Nanobody Swaps Against an ABM Domain: A Worked Example

The target is an ABM domain-containing protein from the *Hyaloscypha hepaticicola*/*Rhizoscyphus ericae* species complex, possibly a single domain of a longer chain. The binder is a nanobody of 112 residues. Both chains are numbered sequentially, so the nanobody numbers follow no antibody scheme.

Target sequence: MAQIASTCEAGTIITLNAWVDPSNCEKYLKLFEPIAAELRKHPENLFTAICVNPTDPGHIRIVHGWSKDSAWFFETFVNGNESFQSFNAETAPMWIKPRVIEHFDRYVEG

Parent sequence at the start: EVQLVESGGGLVQAGGSLRLSCVASGIAFGLYEMAWYRQPPGNERDWVATILNGVTVSADSVKGRFTVSRDNAKNTLYLQMNSLEPEDTATYYCWDNFNQIWGQGTLVTVSS

Computed backbone of the complex, before any changes:
């Protein structure tokens, strides 16, 4: 019987959905580019994808995977990282509705 | 496990003020991105305000009247509501975006 711990050791997938006025979409993406570059430098980062919704202008989705769990990601990057703080401060006024953040345990095929 | 408990609701006259509290227990990480929502009677739950990492954003309908704040030492999120209107009548919910957890809600009734 598979253990919960072995699934958690496989890491996490984190999704972030943001909705901004379409006129701010390019600005939002440009502000995120250096964040994405920084995330990709870490050996724990499995991938970072920046997505735009082709049928909902201004809807941006960030999908990123990590070899560590979501609590580790939150503590390492979100709680104390000045780049994330600056990004949040600049982009939060652009929101037209609250963003949605989700995290899932990675499933390791076997 | 993270739990959220709201308090401070009640009956208030239009033009009045209330301060709601949301106390979190469990993992401290749950206080990074927190929000208030409200559900007017017979309606869907609506976003009120979000606080993340010291930055606050509010829905247009409450901007200038409601202020969200937090005290990380007490694991508490606050909503200061001023210049209340009857349209603000709702059950107010605390939301932890990271843990995807709602509180039980606290009822605010604003009378004419």

The site combines helices, a strand and a loop. On the target, F74, V78, N88, A89 and A92 lie on helices, I101 and H103 on a strand, and W95, P98 and R99 in the connecting loop. In the starting design, CDR1 places F29 and Y32 against F74, while E33 forms a salt bridge with R99. CDR2 lays L52, V55 and V57 along N88, A89, W95 and A92. CDR3 sets F98 against S70, F74 and H103. The structures and the outcomes below are all computed: each result is a predicted change in binding, and nothing has been measured.

1. The F29L/Y32L/L52E variant shows far poorer predicted binding. In the parent sequence, F29 and Y32 cover target F74, and L52 rests against N88 and W95. The mutant has no reliably modelled pose, so its new contacts cannot be read. Placing a charged glutamate where leucine met W95 probably costs something, but the three swaps are not separated. The parent sequence stays.

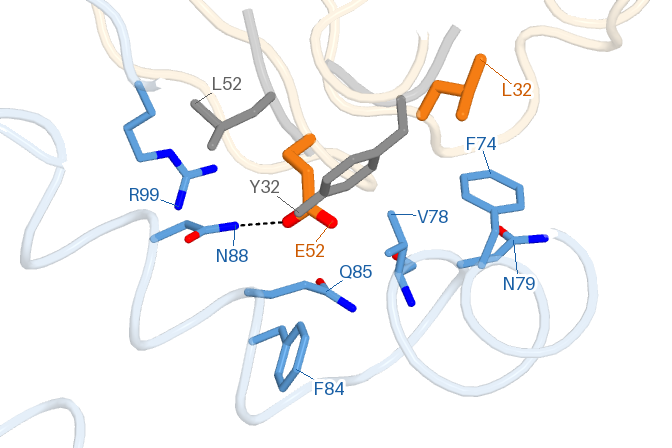
Close-up of L52E and Y32L near target F74, N88 and R99, with the old side chains in gray, the new ones in orange and the target's residues in blue. The close-ups each come from a single predicted structure, whose polar contacts are dashed; a bond that most other predictions lack is treated as absent in the text.

2. Record for F29Y/F98W/Q100N. Predicted outcome: gain of affinity. F98 touches S70, F74 and H103; W98 keeps these, adds F73 and I101, and gains a side-chain hydrogen bond to H103. Y29 still meets F74 but leaves E75, and N100 loses the hydrogen bond that Q100 made to the backbone of I101. The larger aromatic surface of W98 may explain the gain, though the swaps came together. All three are carried forward.

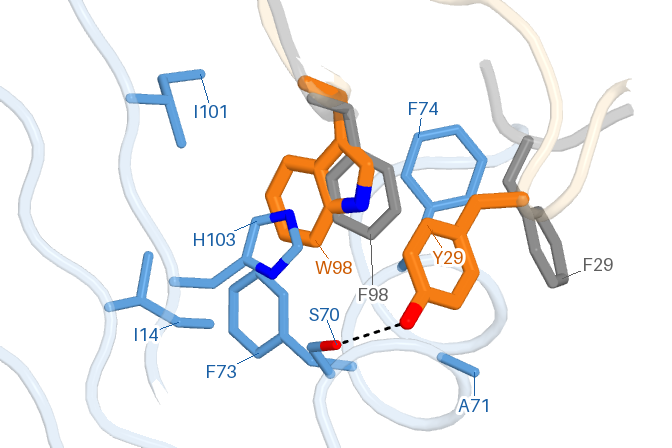
Close-up of F98W and F29Y, with target S70, F73, F74, I101 and H103.

3. The Y32L/E33T/L52M mutant should, by prediction, bind the target far less avidly than the parent sequence. L32 stays on F74 and V78 and reaches N79, but the hydrogen bond from Y32 to N88 is gone. M52 keeps W95 and exchanges N88 for R99. T33 makes no steady contact, whereas E33 held R99 through a salt bridge. Losing that charge pairing is a likely part of the cost, although no swap is tested alone. The parent sequence stays.

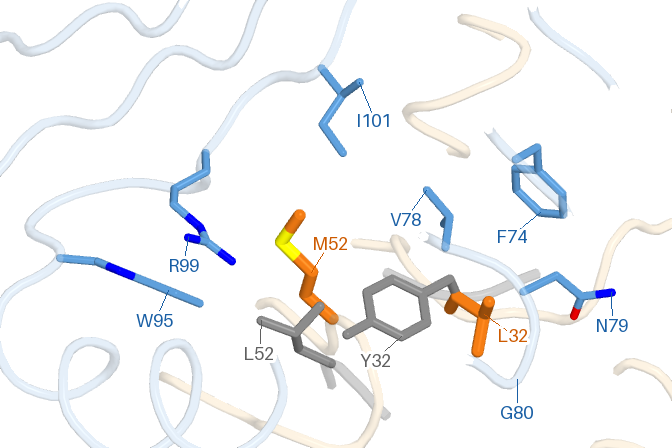
Close-up of Y32L and L52M, with target F74, V78, N79, W95 and R99.

4. The G30S/N97W variant shows better predicted binding. N97 touches I101 and hydrogen-bonds to the backbone of R99 and I101. W97 gives up the bond to I101 but keeps the one to R99, and its side chain now covers L16, R99 and I101. S30 adds only marginal contact with F74, E75 and N79, where G30 had none. The broader surface of W97 probably helps, but S30 arrives with it. Both swaps are carried forward.

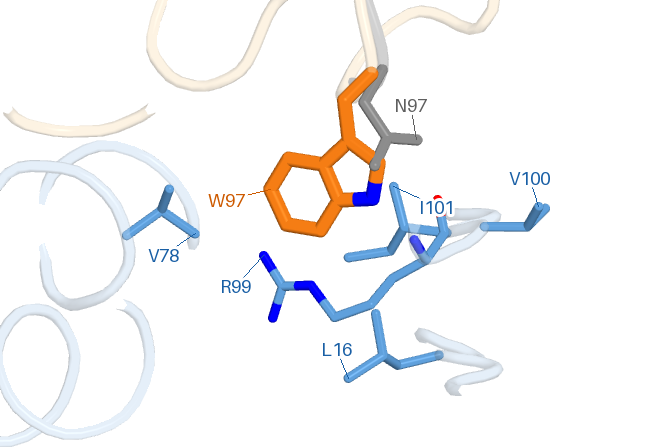
Close-up of N97W, with target L16, R99, V100 and I101.

5. Record for Y29W/Y32R/W98L. Predicted outcome: large loss of affinity. In the parent sequence, Y29 and Y32 sit on F74, Y32 also meets V78 and N88, and W98 spans S70, F73, F74, V78, I101 and H103. The model settles on no dependable pose for the mutant. Leucine is smaller than tryptophan and cannot form its side-chain hydrogen bond, a plausible cost, but the two CDR1 swaps may share the blame. The parent sequence stays.

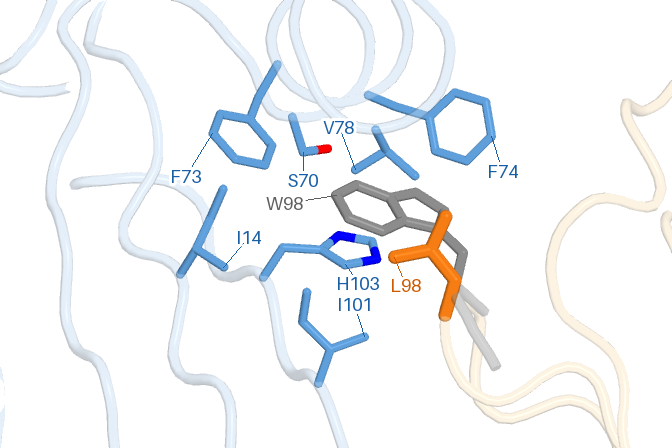
Close-up of W98L laid onto the earlier design's pose, with target S70, F73, F74, I101 and H103.

6. The E33M/V57F/W97M mutant is predicted to bind the target far less avidly than the parent sequence. Before the swaps, E33 pairs with R99 and touches W95, V57 lies on A92, and W97 covers L16, R99 and I101. Afterwards the placement is too uncertain to interpret. Methionine carries no charge to pair with R99, which may contribute; the shares of V57F and W97M remain unknown. The parent sequence stays.

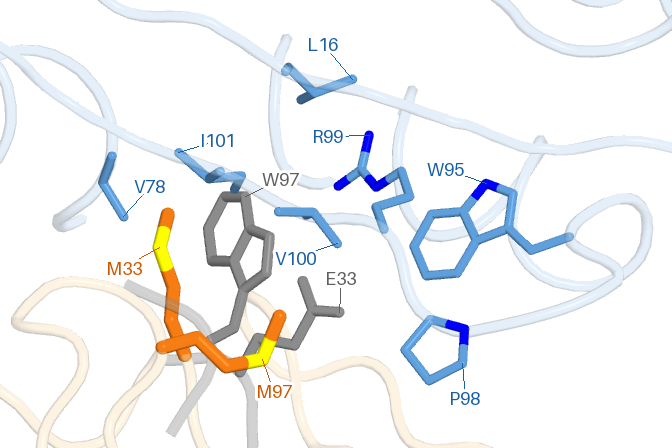
Close-up of W97M and E33M, with target L16, W95, R99 and I101.

7. The S30G/W97N/W98L variant shows far poorer predicted binding. N97 loses L16 but regains its hydrogen bond to the backbone of I101. L98 retains F74, I101 and its backbone hydrogen bond to H103, but loses S70, F73, V78 and the side-chain bond to H103. Two of these swaps simply reverse trial 4, whose predicted gain was more modest than this loss. The comparison suggests that W98L adds a cost of its own, probably through lost aromatic surface. The parent sequence stays.

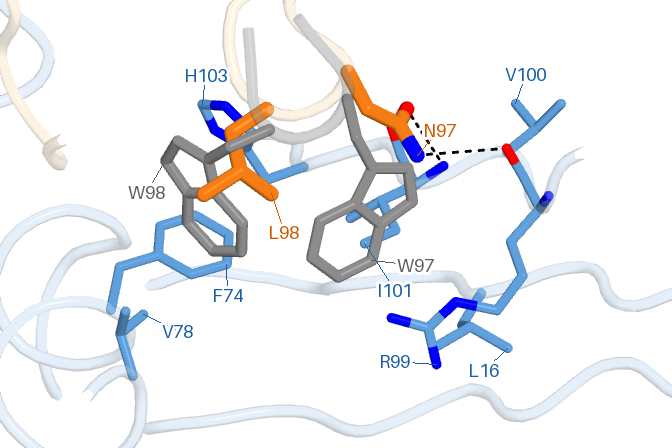
Close-up of W98L and W97N, with target L16, F74, R99, I101 and H103.

8. Record for Y29W/Y32G/V55L. Predicted outcome: loss of affinity. W29 finds no steady partner where Y29 met F74. G32, with no side chain to offer, abandons F74, V78 and the hydrogen bond to N88. L55 keeps A89 and adds N88. The emptied CDR1 contacts probably outweigh that small addition, though the swaps are not separated. The parent sequence stays.

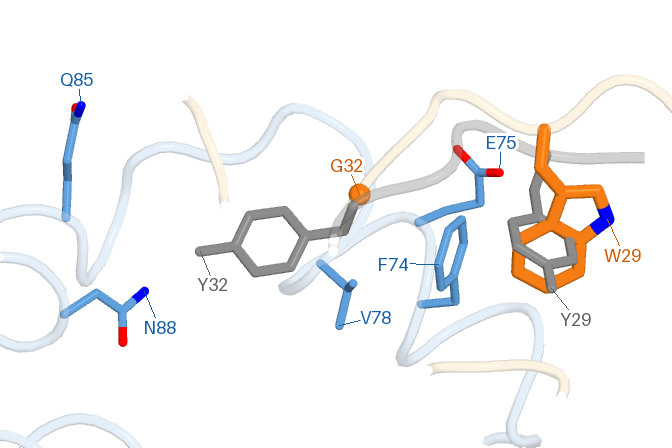
Close-up of Y32G and Y29W, with target F74, V78, Q85 and N88.

9. The Y29K/Y32D mutant should, in the model, bind the target far less avidly than the parent sequence. Both tyrosines rest on F74, and Y32 also reaches V78 and N88. No trustworthy pose emerges once they are replaced. Charged side chains are poorly suited to the nonpolar surface of F74 and V78, a likely reason, but the two positions cannot be judged apart. The parent sequence stays.

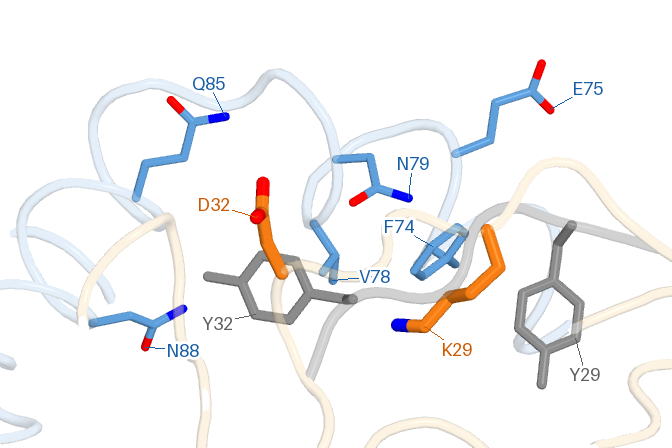
Close-up of Y32D and Y29K, with target F74, V78, N79 and N88.

10. The S30L/Y32I/E33W variant shows far poorer predicted binding. In the parent sequence, S30 only grazes F74, E75 and N79, Y32 contacts F74, V78 and N88, and E33 pairs with R99. The mutant's pose is not confidently modelled. Replacing E33 with uncharged tryptophan removes the partner of R99, which may matter most, but S30L and Y32I are not cleared or blamed. The parent sequence stays.

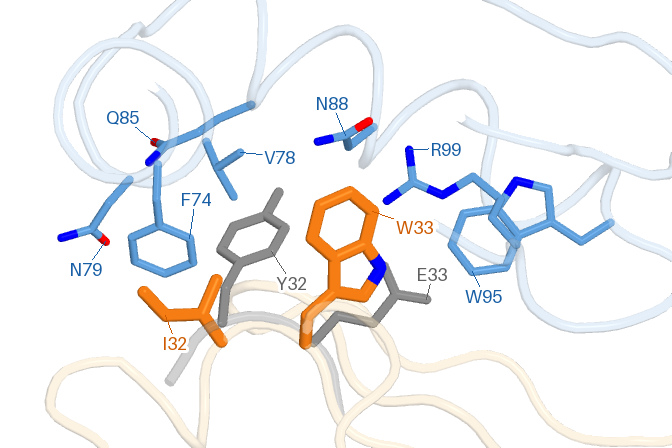
Close-up of Y32I and E33W laid onto the earlier design's pose, with target F74, V78, N88, W95 and R99.

11. Record for N53T/W98T. Predicted outcome: large loss of affinity. T53 still touches Q85, as N53 did. T98 keeps only its backbone hydrogen bond to H103, losing every side-chain contact W98 made. The binder also shifts, and W97 moves off L16 and R99 onto F74. The small side chain of T98 is the likelier cause, since position 53 keeps its contact. The parent sequence stays.

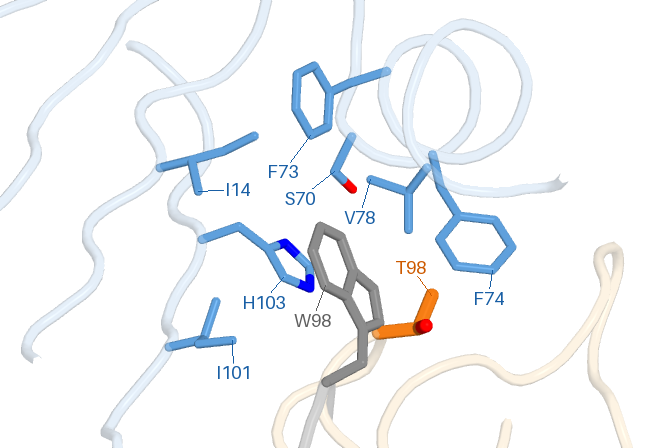
Close-up of W98T, with target S70, F73, F74, V78, I101 and H103.

12. The Y29P/N53L/W98F mutant is predicted to bind the target far less avidly than the parent sequence. Y29 touches F74, N53 touches Q85, and W98 covers the broad patch from S70 to H103. The new arrangement cannot be placed with confidence. Phenylalanine is aromatic but smaller than tryptophan and has no side-chain hydrogen bond to give H103, so W98F may contribute alongside the other two. The parent sequence stays.

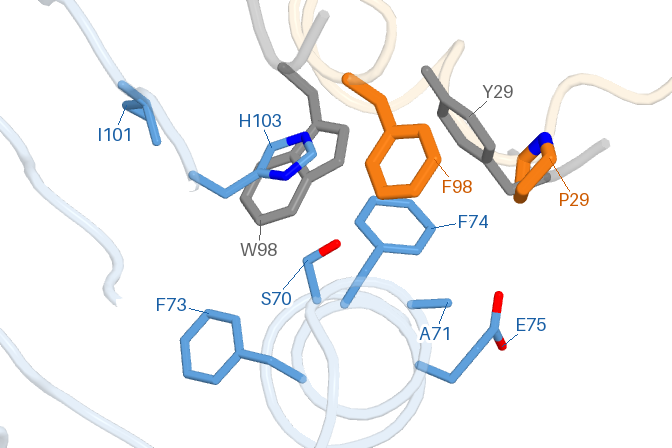
Close-up of W98F and Y29P, with target S70, F73, F74, I101 and H103.

13. The Y32I/G54D/N99E variant shows better predicted binding. I32 stays on F74 and V78 and adds N79, but loses the hydrogen bond to N88. D54 has no steady contact, like G54 before it, and E99 only brushes H103. Elsewhere, S30 now rests on F74 and T50 on W95, while E33 leaves W95 and N53 leaves Q85. Isoleucine suits this nonpolar patch, but the contacts do not clearly account for the gain. All three swaps are carried forward.

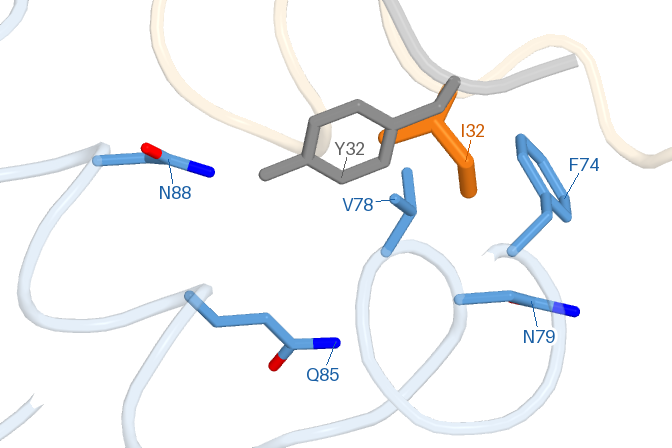
Close-up of Y32I, with target F74, V78, N79 and N88.

14. Record for S30G/L52I/W97N. Predicted outcome: loss of affinity. G30 gives up F74 and a hydrogen bond to N79. N97 loses L16 and its packing against R99, though it regains a hydrogen bond to the backbone of I101. I52 keeps both N88 and W95, so its contacts show no fault. The smaller surface at position 97 probably contributes, together with the loss at position 30. The parent sequence stays.

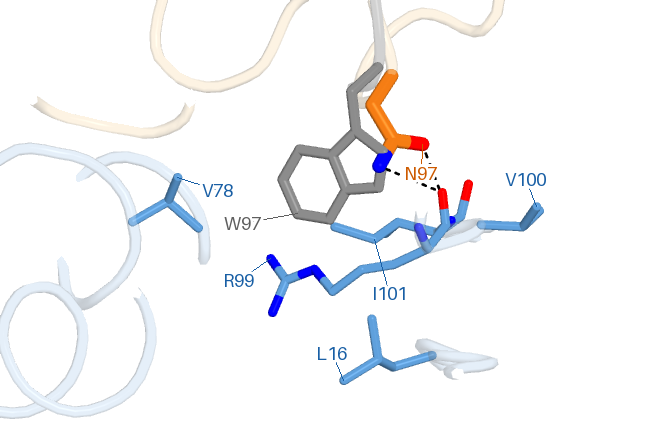
Close-up of W97N, with target L16, R99, V100 and I101.

15. The Y29F/T50S/V57F mutant should, by prediction, bind the target far less avidly than the parent sequence. F29 loses steady contact with F74, and S50 trades W95 for a faint touch on P98. F57 keeps A92 and even adds W95. The smaller S50 may fill its place less well, but the visible losses look too minor to explain so large a drop. The parent sequence stays.

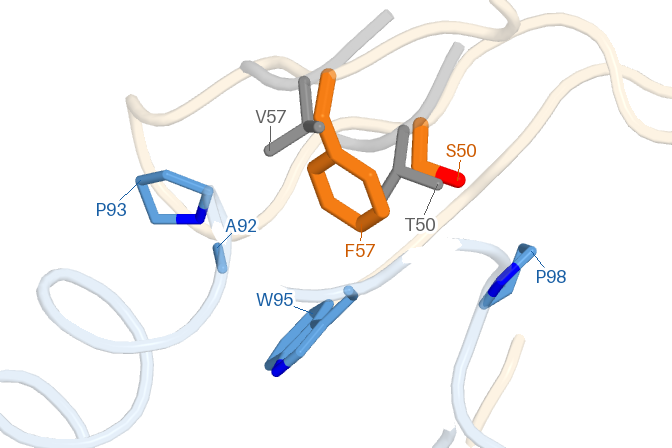
Close-up of V57F and T50S, with target A92, P93, W95 and P98.

16. The W95D/W97Q/W98N variant shows far poorer predicted binding. The binder's own W95 sits on target P98, and D95 makes no steady contact. Q97 only grazes I101, and N98 only grazes H103, without the backbone hydrogen bond. Three aromatic side chains give way to smaller polar or charged ones, and the lost surface is the probable reason, though the shares cannot be divided. The parent sequence stays.

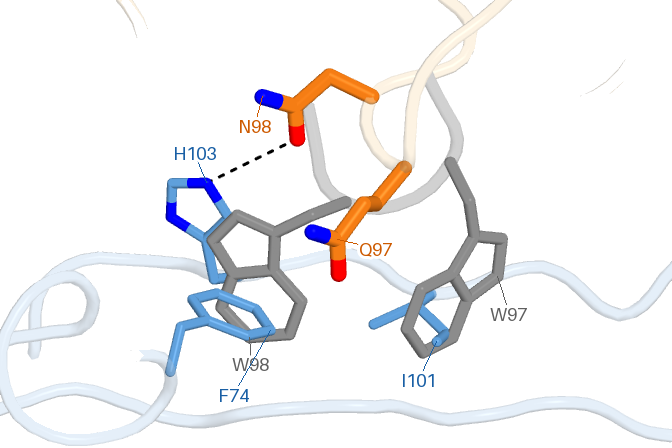
Close-up of W98N and W97Q, with the old binder laid onto the new pose, and target F74, I101 and H103.

The best design overall is the mutant from trial 13, which carries F29Y, G30S, Y32I, G54D, N97W, F98W, N99E and Q100N relative to the start. Its binding is predicted to be far better than the starting design's.

Final sequence: EVQLVESGGGLVQAGGSLRLSCVASGIAYSLIEMAWYRQPPGNERDWVATILNDVTVSADSVKGRFTVSRDNAKNTLYLQMNSLEPEDTATYYCWDWWENIWGQGTLVTVSS

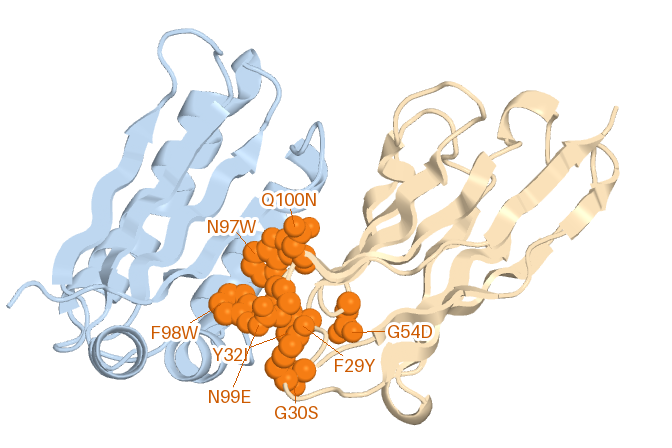
The whole final complex, with the target in pale blue, the binder in pale orange and the side chains that differ from the start as orange spheres.

What this target wants from a binder

The predictions favor an aromatic CDR3. Position 98 appears to want tryptophan, over S70, F73, F74, V78, I101 and H103; every set replacing it with leucine, threonine, phenylalanine or asparagine does far worse. Tryptophan also looks best at 97, against L16, R99 and I101, since asparagine, methionine and glutamine appear only in losing sets. The binder's W95, on target P98, is best kept aromatic, though only one set tests it.

In CDR1, the predictions favor glutamate at 33 to pair with R99; threonine, methionine and tryptophan all accompany large losses. Position 32 faces F74 and V78 and accepts tyrosine or, in the best design, isoleucine. Glycine and charged residues are best avoided there, and leucine has no success to recommend it. Tyrosine is the safest choice at 29, and serine at 30 goes with the better designs.

In CDR2, the modest nonpolar side chains L52, V55 and V57 suit N88, A89, W95 and A92. The predictions advise against a charge at 52 and a bulky phenylalanine at 57, and they favor keeping T50. Most of these swaps were tried in company, so each preference is a lead to test singly, not a settled rule.